# Binder substitutions against a bacterial DUF4398 domain-containing protein

The target was a bacterial DUF4398 domain-containing protein.

Target sequence: MQLFNQKVINKSLLVVSFMFLSSCAAVKDPLGLYKITQIRVDAEAIFRRQNSIVSEVMILTMDEESSVLSDAEQEMLDACVELNAYAIRIRDKLGEDLRAQQRVLNSLDECNVATRKLEELVRTGEY

Starting binder: MKEVIRLSKEVLELLAAPDSTFEQIIEVLRKVMKAGKTASPEVKEALKGFAYDTFEGVSKKFFN

Co-folded model of the target and the binder:
Amino acid sequence: MQLFNQKVINKSLLVVSFMFLSSCAAVKDPLGLYKITQIRVDAEAIFRRQNSIVSEVMILTMDEESSVLSDAEQEMLDACVELNAYAIRIRDKLGEDLRAQQRVLNSLDECNVATRKLEELVRTGEY
Amino acid sequence: MKEVIRLSKEVLELLAAPDSTFEQIIEVLRKVMKAGKTASPEVKEALKGFAYDTFEGVSKKFFN
Repeated sequence: MQLFNQKVINKSLLVVSFMFLSSCAAVKDPLGLYKITQIRVDAEAIFRRQNSIVSEVMILTMDEESSVLSDAEQEMLDACVELNAYAIRIRDKLGEDLRAQQRVLNSLDECNVATRKLEELVRTGEY
Repeated sequence: MKEVIRLSKEVLELLAAPDSTFEQIIEVLRKVMKAGKTASPEVKEALKGFAYDTFEGVSKKFFN
């Protein structure tokens, strides 16, 4: 009877120990090289999403303006300023600038959220 | 009609230019679409295709 309860307690302890060991996982790239490579991939993906939704909004508003779509589009463009500046550096084949990469990293989530919000407005037709 | 053609040529020139910005291309393309508001259905369909092709060109311009 107590041995059965002790076995259950031991399994719970192993689960907790596993969680602690997982929290001690080493950084995959302590020099930050993997992060730099991933930034460019992520930035390009979100830039292409931004392009796609801007083209859709232009088509949807060709015959009739929508302040809801225009405002959400401007919010996206504002949130993605650092992404769009990074894209210019890529086009001009300038060297990787750690400060520009940091500005993209700091803003990429906000840019993506604003892009998703505009996509949702287009999908639902609530404009 | 001459306005749609002129503005469309400007978009193509911006796509080819080495120093154009994403915002410049969007601005002129939006003018194309507005100028085409009264066009025939066939021309409007062509302008929608032109918009999609322009943004594919933007993707190549900035990340390739």

All structures and binding effects described here were predicted by computation, not measured in a laboratory.

## The binder's second helix

Our first mutant, I26L in helix 2, came out level with the starting design in the prediction. Isoleucine had rested against the target's V54 and M58, while leucine kept M58 and exchanged V54 for L77, apparently an even trade. The starting design remained the reference, meaning the best design so far, on which each new mutant was built.

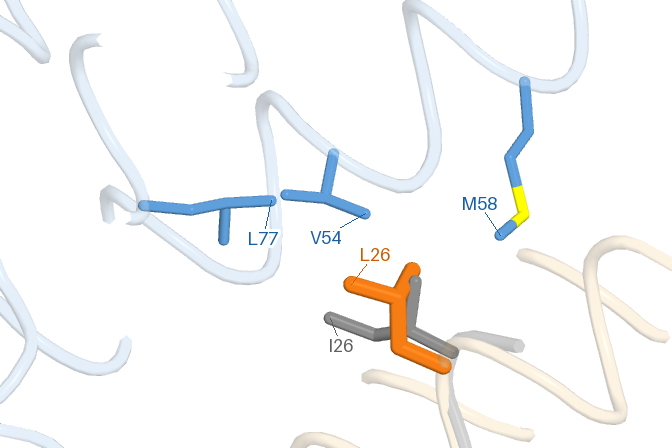
I26L beside target V54, M58 and L77, with the old side chain in gray, the new one in orange and target residues in blue. These views use one predicted model apiece and draw its polar contacts as dashes; a bond that most other predictions lack is treated as absent in the text.

F22Y, a turn earlier, was also expected to leave affinity about the same and was set aside. Both rings lay against the target's F47, Q50, N51 and N84. The tyrosine added a hydrogen bond to N51, which may only have repaid the cost of taking its hydroxyl out of water.

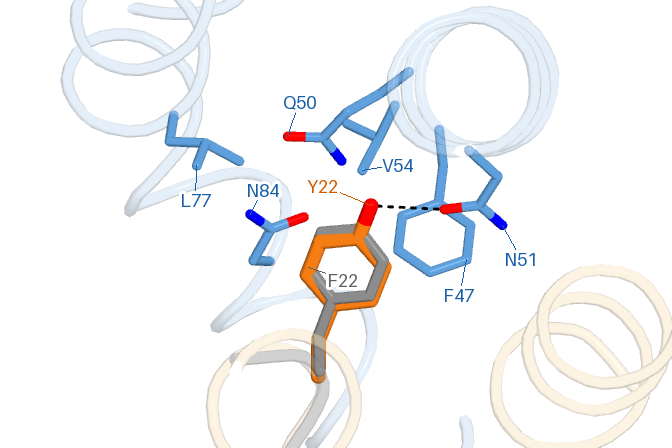
F22Y among target F47, Q50, N51 and N84.

R30L, further along the helix, came out behind in the prediction. Arginine had both leaned on the target's M58 and formed a salt bridge with its E73. Leucine kept only the M58 contact, and the binder's I26 lost touch with that methionine. The missing charge pair was a likely cause.

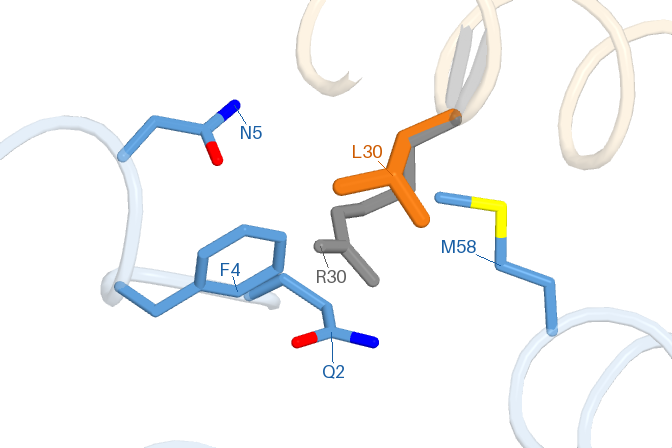
R30L near target M58, with the previous binder superimposed on the new pose.

## The hydrophobic patches around target F47 and M58

F62L, near the end of helix 3, was expected to be a weaker binder. Phenylalanine had nestled among the target's F47, A87, I88 and R91, with a backbone-to-backbone hydrogen bond to R91. The smaller leucine reached only F47 and A87. Other contacts went too, including the backbone hydrogen bond from the binder's S20 to the target's R91.

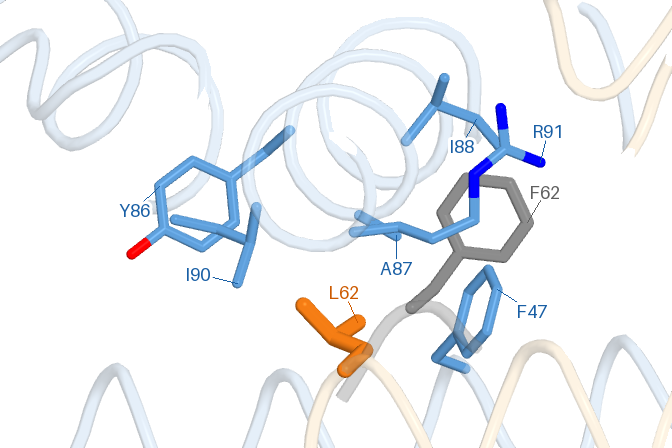
F62L with target F47, Y86, A87, I88, I90 and R91.

M33R, in helix 2, fell far behind in the prediction. Methionine had lain across the target's M58 and M62, a greasy surface where a charge would plausibly be unwelcome. The mutant could not be placed reliably on the target, however, so this explanation remained tentative.

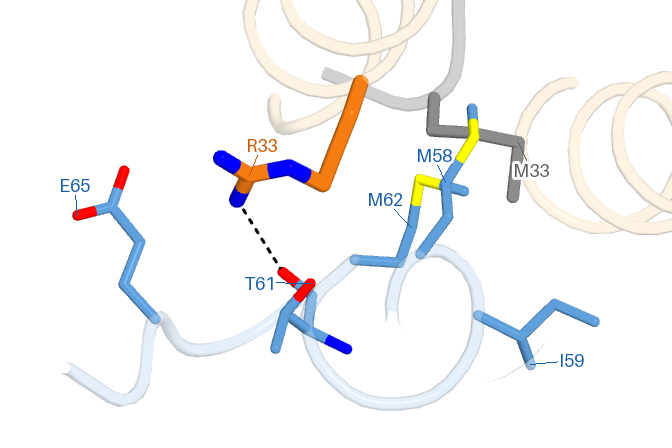
M33R near target M58, I59 and M62.

F55M, in the middle of helix 3, was expected to enhance affinity greatly, and it became the reference. Phenylalanine had touched the target's N51, V54, S55 and M58. Methionine kept all but M58, while the binder's F22 gained a contact with the target's L77. Perhaps a flexible chain fitted where a rigid ring was crowded, but the contacts alone did not explain so large a gain.

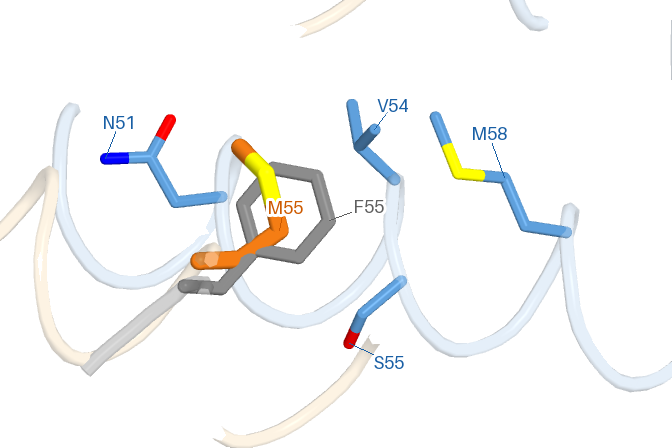
F55M against target N51, V54, S55 and M58.

## The two ends of the interface

K37R, late in helix 2, came out even with this new reference in the prediction and was not kept. Lysine had rested on the target's D63. Arginine instead hydrogen-bonded to the target backbone at T61 and M62, touched M62 and E65, and formed a salt bridge with E65. Competition from water may have made these polar gains worth little.

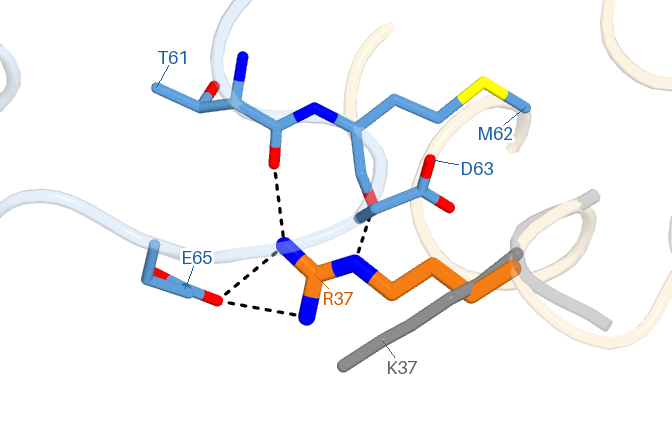
K37R beside target T61, M62, D63 and E65.

At the other end, F62I was expected to reduce affinity. Isoleucine still met the target's F47, A87 and R91, but traded I88 for I90 and lost the backbone hydrogen bond to R91. The binder's neighboring F63 also let go of the target's Y86. A short, branched chain seemed a poor stand-in for the broad ring.

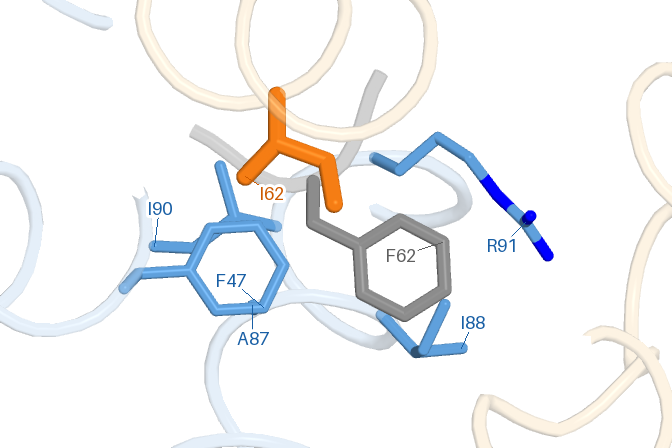
F62I among target F47, A87, I88, I90 and R91, with the previous binder overlaid on the new pose.

K37Y came out behind the reference in the prediction. Tyrosine touched the target's D63 just as lysine had, so the contacts offered no explanation. Since arginine had been tolerated, a reasonable inference was that this acidic stretch of the target preferred a positive neighbor.

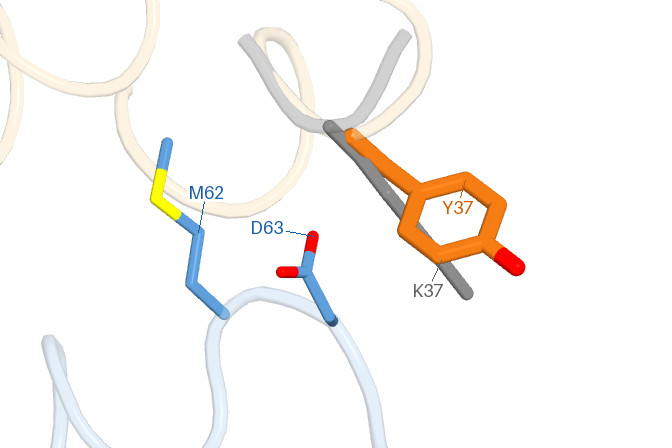
K37Y next to target M62 and D63.

F62L, now on the F55M background, was again expected to be a weaker binder. This time leucine reached the target's F47, A87, I88 and R91, as the ring had. Yet the backbone hydrogen bond to R91 disappeared, and the binder's I26 parted from the target's V54. Each aliphatic replacement had lost that bond, suggesting that the ring helped hold the backbone in place.

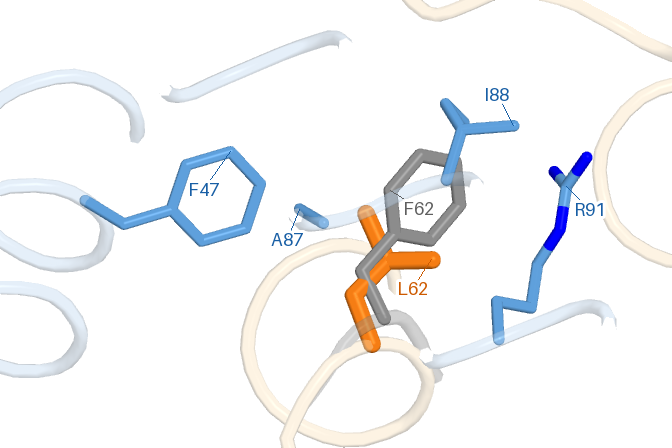
F62L with target F47, A87, I88 and R91.

## The charged rim

Y52R, in helix 3, came out ahead in the prediction. In the reference, tyrosine had only grazed the target's S55. Arginine formed a salt bridge with the target's E56 and lay against its I59, probably putting both its charged tip and its hydrocarbon stem to use. The reference became F55M+Y52R.

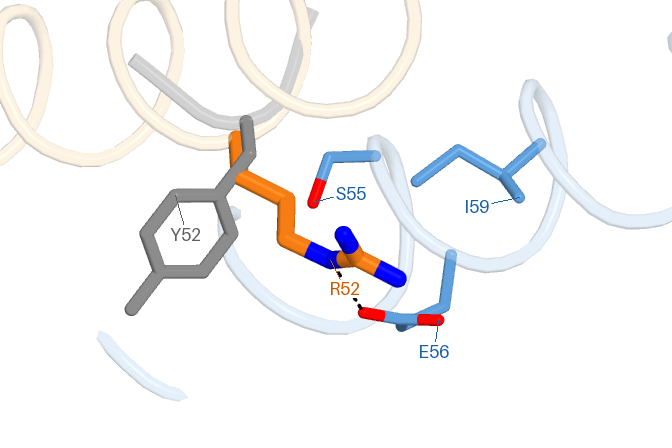
Y52R with target S55, E56 and I59.

K60N, two turns further on, made no appreciable difference to predicted affinity and was dropped. Lysine had scarcely reached the target's R48, whereas asparagine hydrogen-bonded to it. Once again, an added hydrogen bond was not enough.

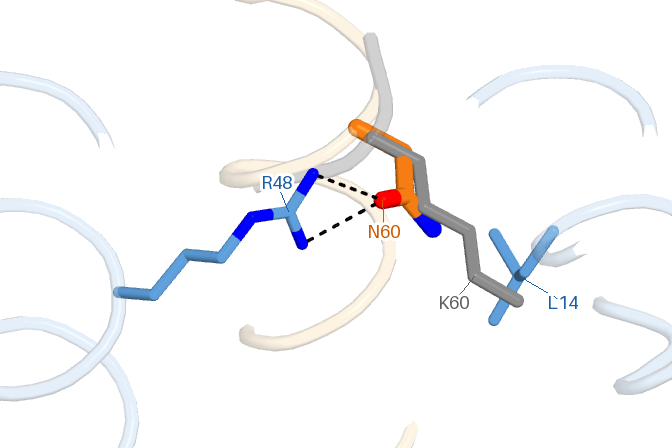
K60N near target L14 and R48, with the previous binder superimposed on the new pose.

K37R, tried on the updated reference, again finished level in the prediction, so lysine stayed. As before, arginine left the target's D63 for backbone hydrogen bonds at T61 and M62 and a salt bridge with E65. Either positive side chain appeared to serve.

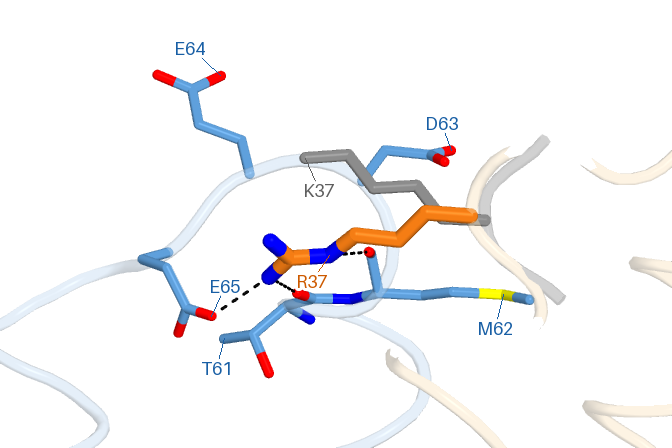
K37R along target T61, M62, D63, E64 and E65.

K44Y, early in helix 3, was expected to reduce affinity. Tyrosine preserved the contact with the target's M62, but replaced lysine's salt bridge to D63 with a hydrogen bond. Nearby, the binder's M33, K37 and L47 lost contact with the target's I59, D63 and M62, respectively. New hydrogen bonds to the target's distant R91 apparently did not make up for the lost charge and packing.

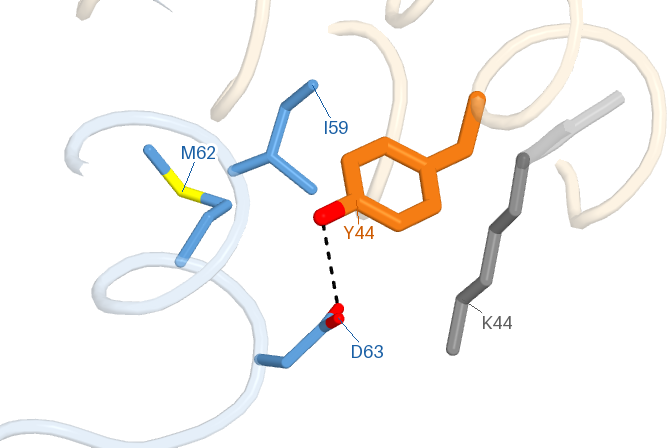
K44Y beside target I59, M62 and D63.

## The contact face of helix 2

M33G was expected to be a far weaker binder. Methionine had covered the target's M58, I59 and M62 in the reference, while glycine hardly brushed M58 and M62. The binder's R30 and L47 also lost their hold on those methionines. Removing the side chain probably left a hollow and may have loosened the helix. Together with M33R, this pointed to a need for nonpolar bulk.

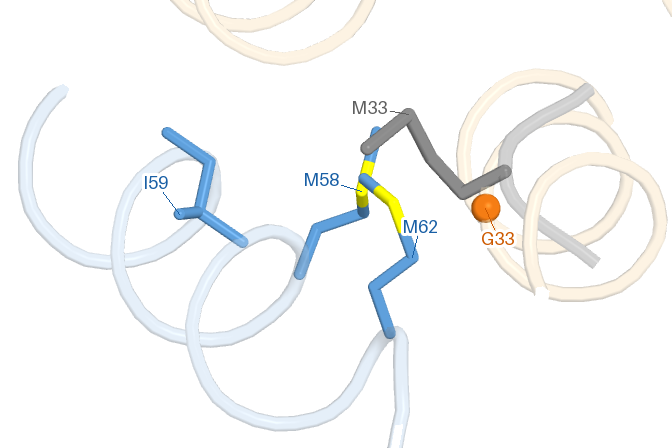
M33G facing target M58, I59 and M62.

F22R came out ahead in the prediction and was carried forward. Phenylalanine had been resting against the target's F47, Q50, L77 and N84. Arginine gave up L77 and N84, stayed against F47, and hydrogen-bonded to Q50 and N51, while the binder's V58 gained a contact with that same N51. Tyrosine's bond to N51 had brought no predicted benefit on the starting background, so arginine's advantage may have lain in flexibly reaching both amides.

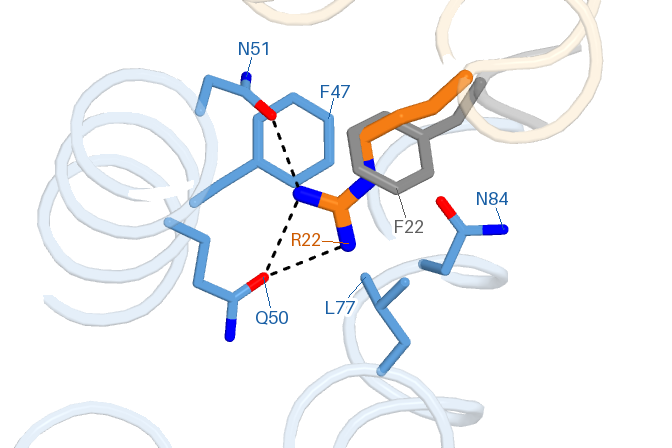
F22R among target F47, Q50, N51, L77 and N84.

## The interface as a whole

The best design was F22R+Y52R+F55M. It came out far ahead of the start in the prediction, and its interface was modelled with confidence.

Final binder: MKEVIRLSKEVLELLAAPDSTREQIIEVLRKVMKAGKTASPEVKEALKGFARDTMEGVSKKFFN

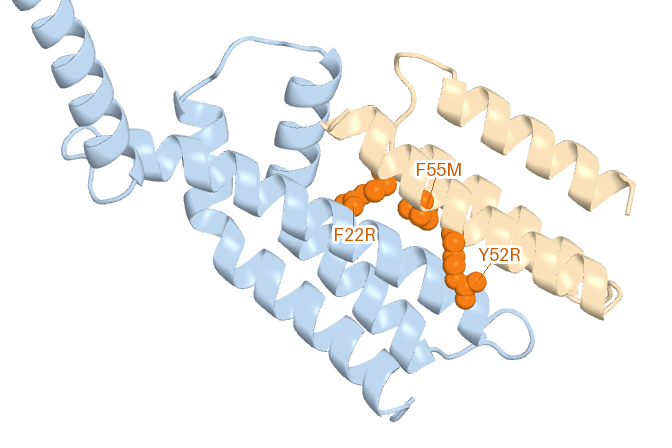
The final complex, with the target in pale blue, the binder in pale orange and side chains that differ from the start as orange spheres.

So what did this target want from a binder? In the hydrophobic regions, the predictions favored methionine at binder position 33, against the target's M58, I59 and M62, and phenylalanine at position 62, among its F47, A87, I88 and R91. At binder position 55, they strongly favored methionine over phenylalanine, while position 26 accepted isoleucine or leucine.

Around those anchors, they favored long, positive side chains that could both pack and make polar contacts. The binder's R30, K44 and R52 paired with the target's E73, D63 and E56, respectively, and the binder's R22 reached the target's Q50 and N51. Either lysine or arginine suited binder position 37.

Extra hydrogen bonds alone were no guarantee of a predicted gain. The changes to avoid in the binder, according to the predictions, were arginine or glycine at 33, a branched aliphatic chain at 62, and loss of the positive charge at 30, 37 or 44.